The surface this binder covers has two parts. One is a long stretch in the first half of the target chain, where leucines and isoleucines mix with polar side chains. The other is a largely hydrophobic patch farther along, built from helices and an adjoining loop. The target is a SANT/Myb domain from Hexamita inflata, and the binder is a helical miniprotein of 93 residues.

The target sequence: MLQHVFIGFNLLAMFQPSYAKIVFHLDRMNSLIAEQLKENIALLQAIHEANHKIVELEFQHDRAQRVRWTAQEDALLRYSAGAFGSDLAKIQAVMVSKTKKQIYFRILYQNRQQAKAE

The starting binder: SEVERVKERKFRELRKNRETVEKLEEISDEEGISENEEIREEFADIKERTSVIRELLSKAESLEQLALVGFAISELAIKIKAAGKKALAALAS

Predicted starting complex, target first:
Amino acid sequence: MLQHVFIGFNLLAMFQPSYAKIVFHLDRMNSLIAEQLKENIALLQAIHEANHKIVELEFQHDRAQRVRWTAQEDALLRYSAGAFGSDLAKIQAVMVSKTKKQIYFRILYQNRQQAKAE
Amino acid sequence: SEVERVKERKFRELRKNRETVEKLEEISDEEGISENEEIREEFADIKERTSVIRELLSKAESLEQLALVGFAISELAIKIKAAGKKALAALAS
Repeated sequence: MLQHVFIGFNLLAMFQPSYAKIVFHLDRMNSLIAEQLKENIALLQAIHEANHKIVELEFQHDRAQRVRWTAQEDALLRYSAGAFGSDLAKIQAVMVSKTKKQIYFRILYQNRQQAKAE
Repeated sequence: SEVERVKERKFRELRKNRETVEKLEEISDEEGISENEEIREEFADIKERTSVIRELLSKAESLEQLALVGFAISELAIKIKAAGKKALAALAS
């Protein structure tokens, strides 16, 4: 795969105006992502002061599951499921890093855990 | 209110994400890169996800809900960057 990419690489393409335009937008996305993450951290800090215990319980739950679901992902899943009901396509559109299978089985797991907690 | 100010910032973040993917799509169309089915479908997927995330954002009423949507917005931004890298690779091939 690396050899295939190397063979296909056209060094002169780097001087094309469109190449520079795409690089500019990628650099802009890096800055936008940094700002978005900074704002997310600030929001989490504000929420953390009020709801520290809830975050701890969700974190412990993820570790017991041994799956790649963070507490934020689980909370987002619950929120989107509340907003969209059984519309799995809409829930998946919000859950950018998850597949339909991952979402389906996680909903079953969360529902089972809620039934236990009452 | 703080909720309304944060909500407006999240709408602005989402708008900037959409503007970037639209620019990448425009360049890709001009260069014929959009003839690649995978790239065309990824741009369409990103735009569809943007619409759904915007719908969820409009329903947000608390800082907790806004933080959750903020997570979705930044995950989408990372996906847009990945799509842009694919477009860059296609142009250079």

Every structure here, and every gain, loss or tie, is a computational estimate rather than a measurement. Each mutant is made from the incumbent, the best design so far, and compared with it. Substitutions always refer to the binder.

Q: Is the pair L63I and K81E neutral for binding?

A: No, it is predicted to be beneficial, and this mutant becomes the incumbent. Both positions are in helix 3. I63 rests against the target's I47, as leucine did. E81 still touches the target's I33 but gives up the lysine's hydrogen bond to N30. Neither change obviously explains the gain, and the credit cannot be divided.

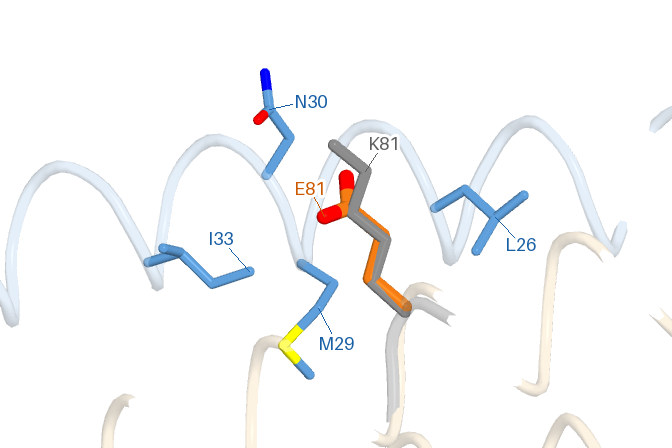
K81E near the target's L26, M29, N30 and I33, with the old side chain gray, the new one orange and target residues blue. Each close-up shows one of several predicted models, with close polar atoms joined by dashes; the text goes by what most predictions agree on, which may be fewer bonds.

Q: Is the E75I mutant a poorer binder than the incumbent?

A: Yes, it is predicted to be poorer. In helix 3, either side chain reaches V96 in the target's loop, but the binder's K79 now loses its own contact with that valine. The glutamate may help position this lysine, one helical turn away, which isoleucine could not do through charge.

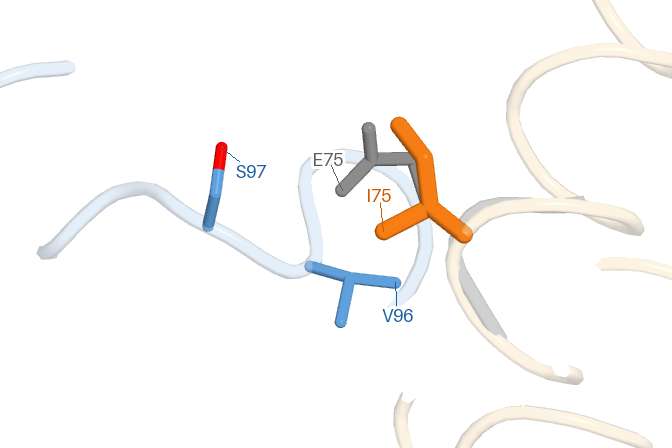
E75I beside the target's V96 and S97.

Q: Could E64L boost affinity for the target?

A: No, predicted binding falls steeply. E64, early in helix 3, lies against the target's I47. Leucine might seem a natural partner for that residue, yet the mutant cannot be placed reliably on the target, so there are no new contacts to explain the loss.

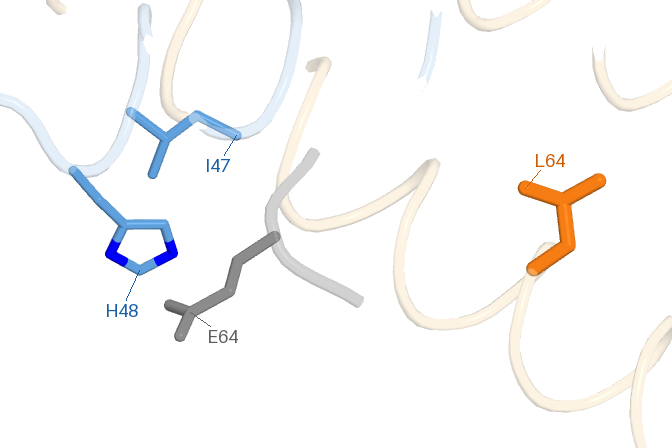
E64L, overlaid on the earlier design's pose, with the target's I47 and H48.

Q: What happens when the binder carries N17M, T20H and V52F?

A: Predicted binding deteriorates. In helix 1, N17 hydrogen-bonds to the target's Q36 and T20 touches M29. In helix 2, V52 nestles among the target's F84, K90 and A93. All three replacements are larger, so crowding is plausible, but the mutant's placement is too uncertain to blame any one.

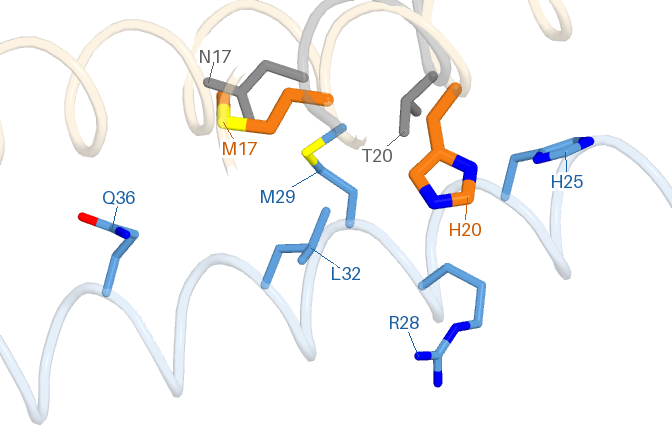
T20H and N17M with the target's H25, R28, M29, L32 and Q36.

Q: Is A77G an upgrade?

A: Yes, a predicted upgrade, and it is kept. The helix 3 alanine sits against the target's M29 and I33, which glycine only grazes. The binder's A67 gains a backbone hydrogen bond to the target's N40, while S74 loses its bond there. Removing the methyl group may let the helix settle differently, enough to offset glycine's usual cost to helix stability.

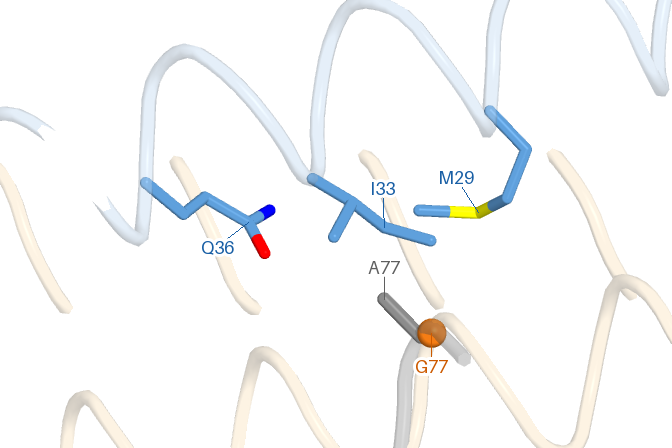
A77G facing the target's M29, I33 and Q36.

Q: Is E37K a neutral change?

A: Yes, roughly neutral in the prediction, so the incumbent stays. This helix 2 position makes no lasting contact with the target with either charge. A few contacts elsewhere drop out, including the bond from the binder's K59 to the backbone of the target's A83, at no evident cost.

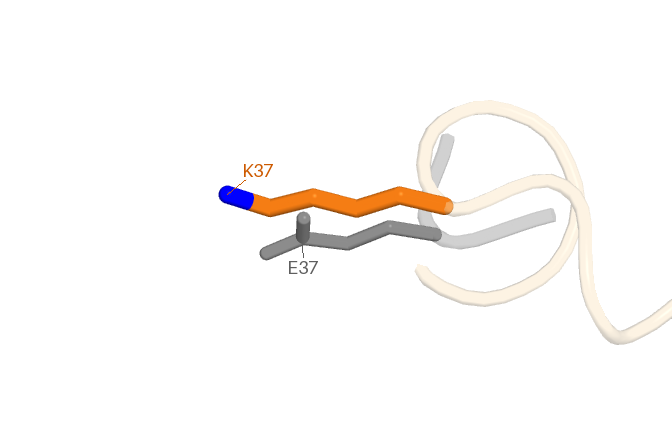
E37K, with no target residue close enough to draw.

Q: Do E13R and G84A together make a poorer binder?

A: Yes, the model makes it poorer. In helix 1, E13 sits near the target's like-charged E39, and arginine turns that repulsion into a salt bridge. However, the binder's R9 loses contact with E39, and its K10 loses a hydrogen bond to N40. Position 84 only brushes the target's I22 and L26 before and after. An attractive new charge pair does not guarantee a better interface.

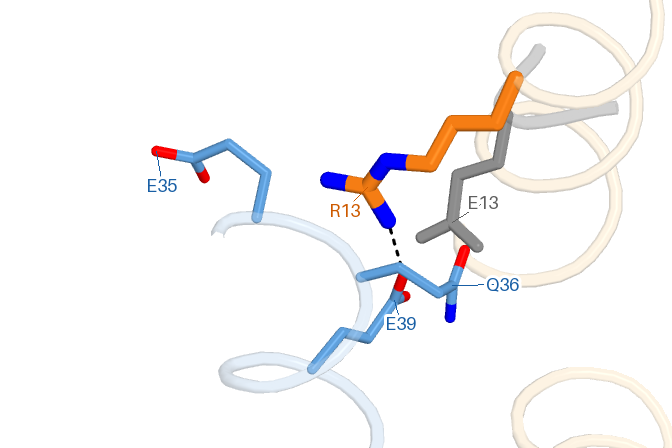
E13R with the target's E35, Q36 and E39.

Q: Could R49M strengthen binding?

A: No, it is expected to weaken it. From helix 2, R49 hydrogen-bonds to the backbone of the target's Q92 and A93, near the end of a helix. Methionine touches A93 and V96 but has no side-chain donor for those exposed carbonyls, which probably explains the loss.

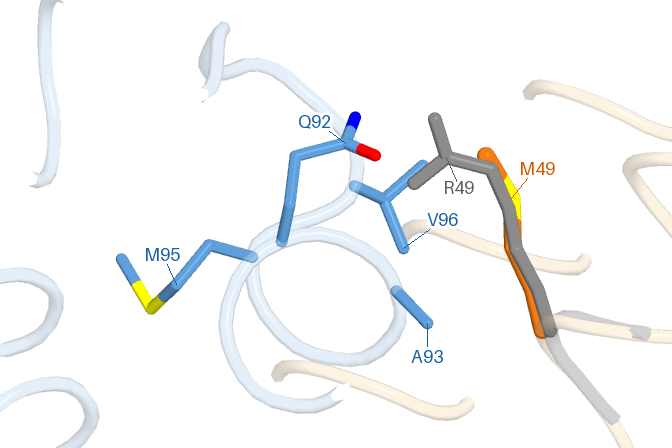
R49M beside the target's Q92, A93, M95 and V96.

Q: What do E13R and E81K do to binding?

A: Predicted binding deteriorates sharply. R13 forms salt bridges with the target's E35 and E39. The restored K81 hydrogen-bonds to the target's N30 but lacks the glutamate's contact with M29, and the binder's A67 loses its bond to N40. Both mutants containing R13 have lost ground, though neither isolates it.

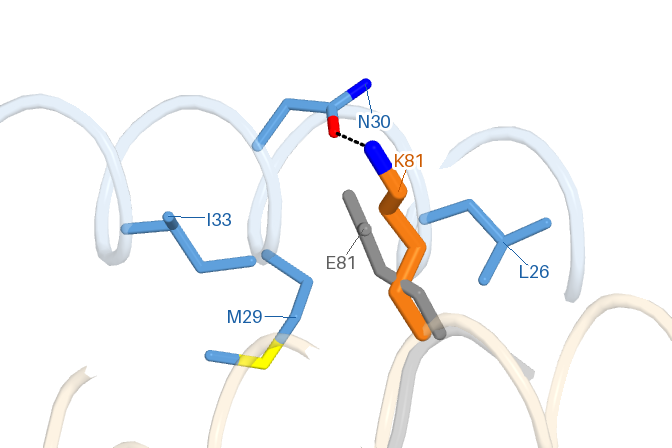
E81K with the target's L26, M29, N30 and I33.

Q: Is E13A an upgrade over the incumbent?

A: No, it is a predicted sideways move and is not kept. Alanine preserves the contact with the target's Q36 and removes the negative charge near E39. That apparent repulsion seems to cost little.

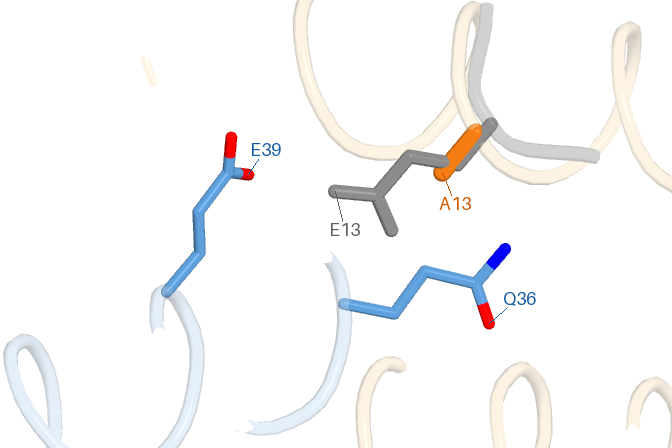
E13A near the target's Q36 and E39.

Q: Taken together, are V6T, E37K and I78R neutral?

A: No, they are computed to be beneficial, and all three carry forward. V6 in helix 1 touches the target's L43, and I78 in helix 3 touches I33. Their polar replacements let go of both, while position 37 remains clear of the target. Meanwhile the binder's R49, L68 and F71 pick up contacts with the target's V96, Y79 and E73, respectively. The binder may be trading its hold on the long stretch for a better seat on the hydrophobic patch.

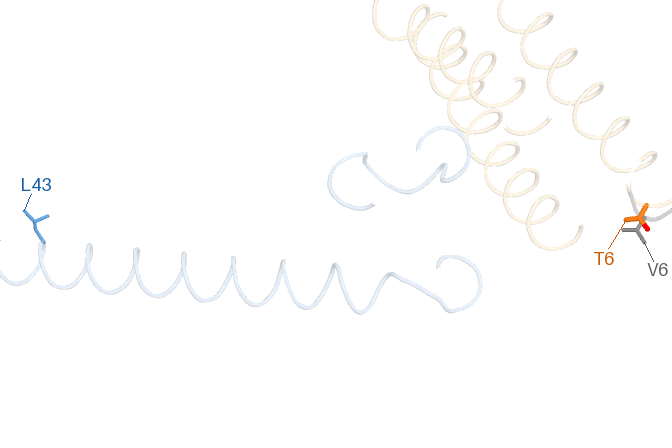
V6T with the target's L43.

Q: Is the V52W mutant a poorer binder?

A: Yes, poorer by prediction. Tryptophan meets the same target residues as valine, F84, K90 and A93, but the binder's neighboring E55 loses its salt bridge to K90, and R49 slips off V96. The big ring probably crowds this site, as phenylalanine may have done earlier.

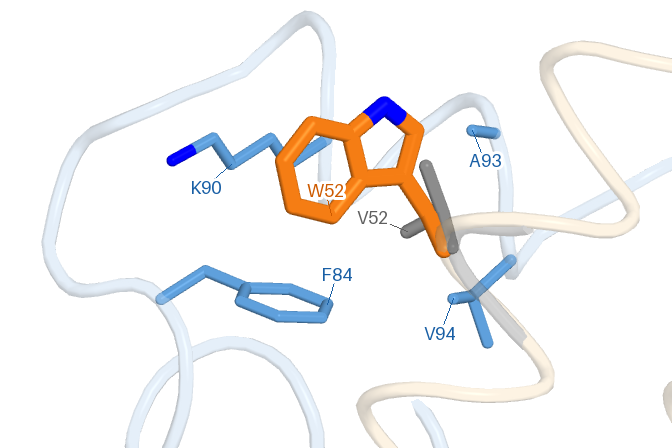
V52W among the target's F84, K90, A93 and V94, with the old binder overlaid on the new pose.

Q: Could the reversal K37E boost affinity?

A: No, it lowers predicted binding. Neither residue holds on to the target, so direct contacts give no explanation. Lysine made no real difference in an earlier design but is preferred in this one, suggesting an indirect effect that depends on the surrounding sequence.

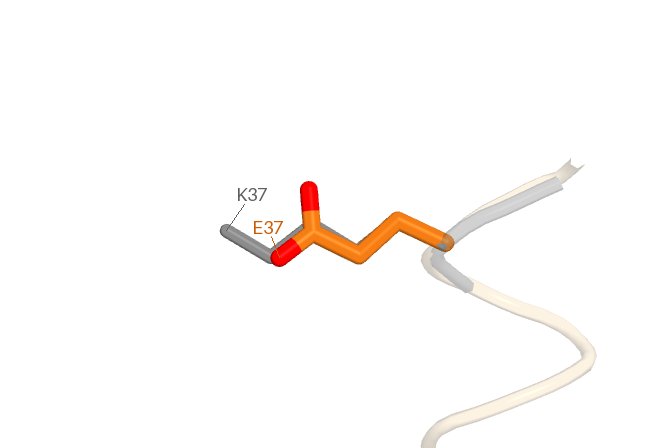
K37E, with the old binder overlaid on the new pose and no target residue near enough to show.

Q: What happens with L56V and E75Q?

A: Modelled binding drops a long way. L56 in helix 2 lies among the target's Y79, S80, F84 and V94, and its backbone hydrogen-bonds to Y79. Valine sustains none of this, and Q75 loses the target's V96. The shorter side chain at 56 plausibly leaves the patch unfilled, though the substitution at 75 may share the blame.

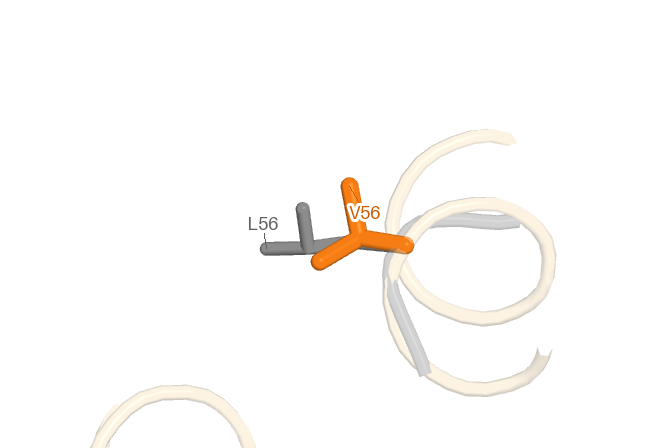
L56V, with the old binder overlaid on the new pose and no target residue in drawing range.

Q: Is K23R an upgrade?

A: Yes, the prediction improves, and this is the new incumbent. By now this helix 1 position has no persistent contact with the target, and arginine adds none. The binder does change its placement on the target, but the contacts do not reveal why so conservative a swap helps.

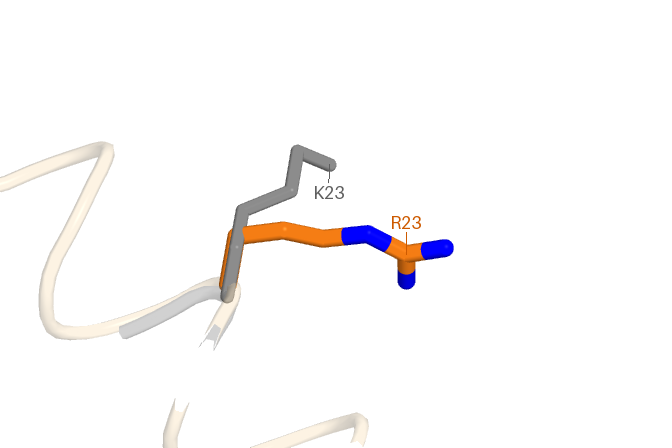
K23R, with no target residue nearby to draw.

Q: Is the combination of T20I, T50V and I63L neutral?

A: Yes, about neutral as modelled, and it is not adopted. The positions lie in helices 1, 2 and 3, respectively, and none engages the target before or after. Extra hydrophobicity away from the interface seems to buy nothing here.

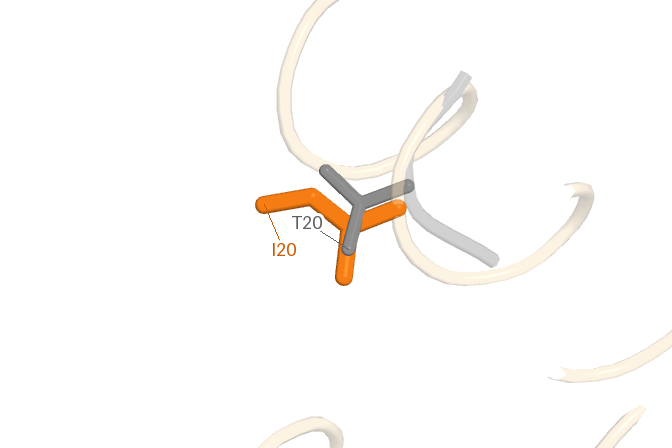
T20I, with no target residue close enough to show.

Q: Does E35K make a poorer binder than the incumbent?

A: No, a roughly equivalent one is predicted, and the incumbent stands. The binder's residue 35 sits in a loop, free of the target with either side chain, which probably lets it tolerate a charge reversal.

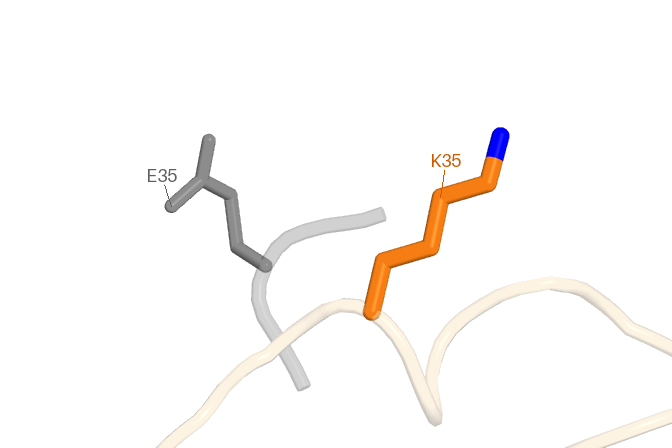
E35K, with the old binder overlaid on the new pose and no target residue within range.

Q: Could R49I and E55M boost binding?

A: No, they are expected to reduce it greatly. R49 bonds to the target's backbone at Q92 and A93, while E55 leans on F84 and forms a salt bridge with K90. Neither hydrophobic replacement stays in touch. The binder moves, its I53 and L56 leave the target's V94, and helix 1 makes contacts with Q36, E39 and N40. The two polar side chains likely help hold helix 2 in register.

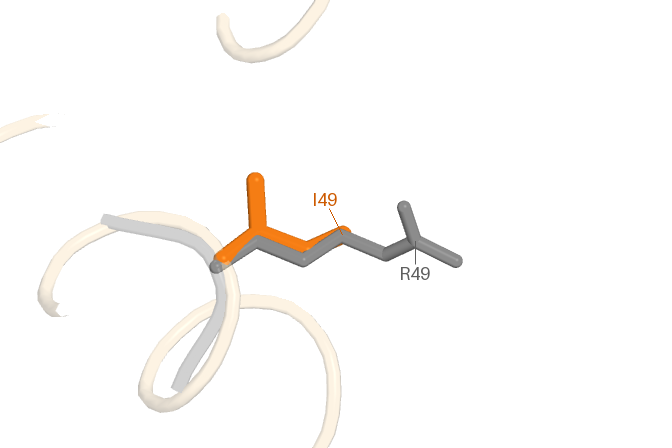
R49I, with the old binder overlaid on the new pose and no target residue near enough to draw.

Q: What happens when the binder carries L68E?

A: Predicted binding deteriorates. From helix 3, both side chains lie against the target's A75, L76 and Y79, and the binder's V69 and A72 even add contacts. The likely problem is a carboxylate pressed against a nonpolar surface, shedding water with no positive partner in return.

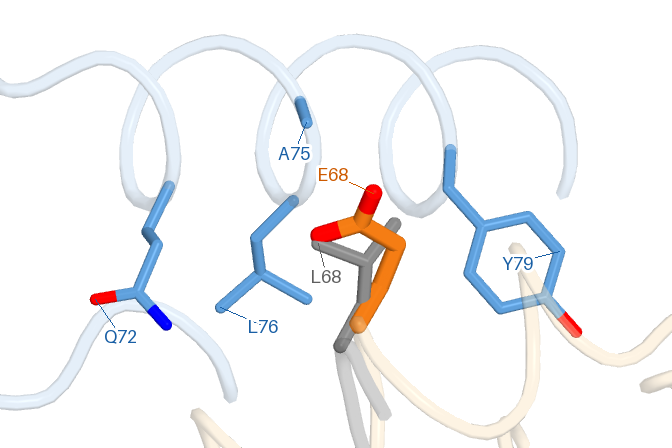
L68E with the target's Q72, A75, L76 and Y79.

The best design overall is the K23R mutant, which carries V6T, K23R, E37K, L63I, A77G, I78R and K81E. It is predicted to bind far better than the start, with a confidently modelled interface.

Its sequence: SEVERTKERKFRELRKNRETVERLEEISDEEGISENKEIREEFADIKERTSVIRELLSKAESIEQLALVGFAISELGRKIEAAGKKALAALAS

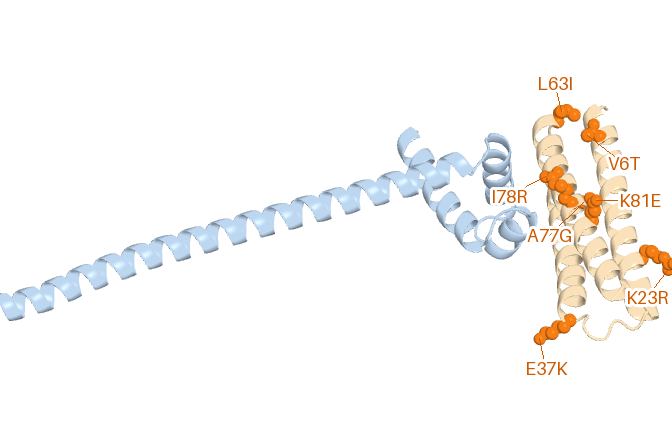
The final complex, with the target pale blue, the binder pale orange and side chains that differ from the start as orange spheres.

What does this target want? The predictions favor a compact footprint from the target's Q72 to V96, covered by the binder's helices 2 and 3. The starting contacts with the long stretch are gone, and none of the retained substitutions sits in the final interface, so their benefit appears indirect.

At the center, the predictions favor hydrophobic side chains of the right size. The binder's L56 fills the space among the target's Y79, S80, F84 and V94, with a modest V52 against F84 and A93, and I53 on V94. The binder's L68 and F71 cover the target's L76. Q65 and backbone hydrogen bonds from L56 and A60 further engage the target's Y79.

Around the rim, they favor long, charged side chains. The binder's R49 and K59 donate hydrogen bonds to the target's backbone, E55 pairs with the target's K90, and E75 and K79 flank the target's V96. The changes to avoid are bulky aromatics at binder position 52, a negative charge at 68, hydrophobic replacements at 49, 64 or 75 and, on the less certain evidence of paired substitutions, a shorter residue at 56 or an uncharged one at 55.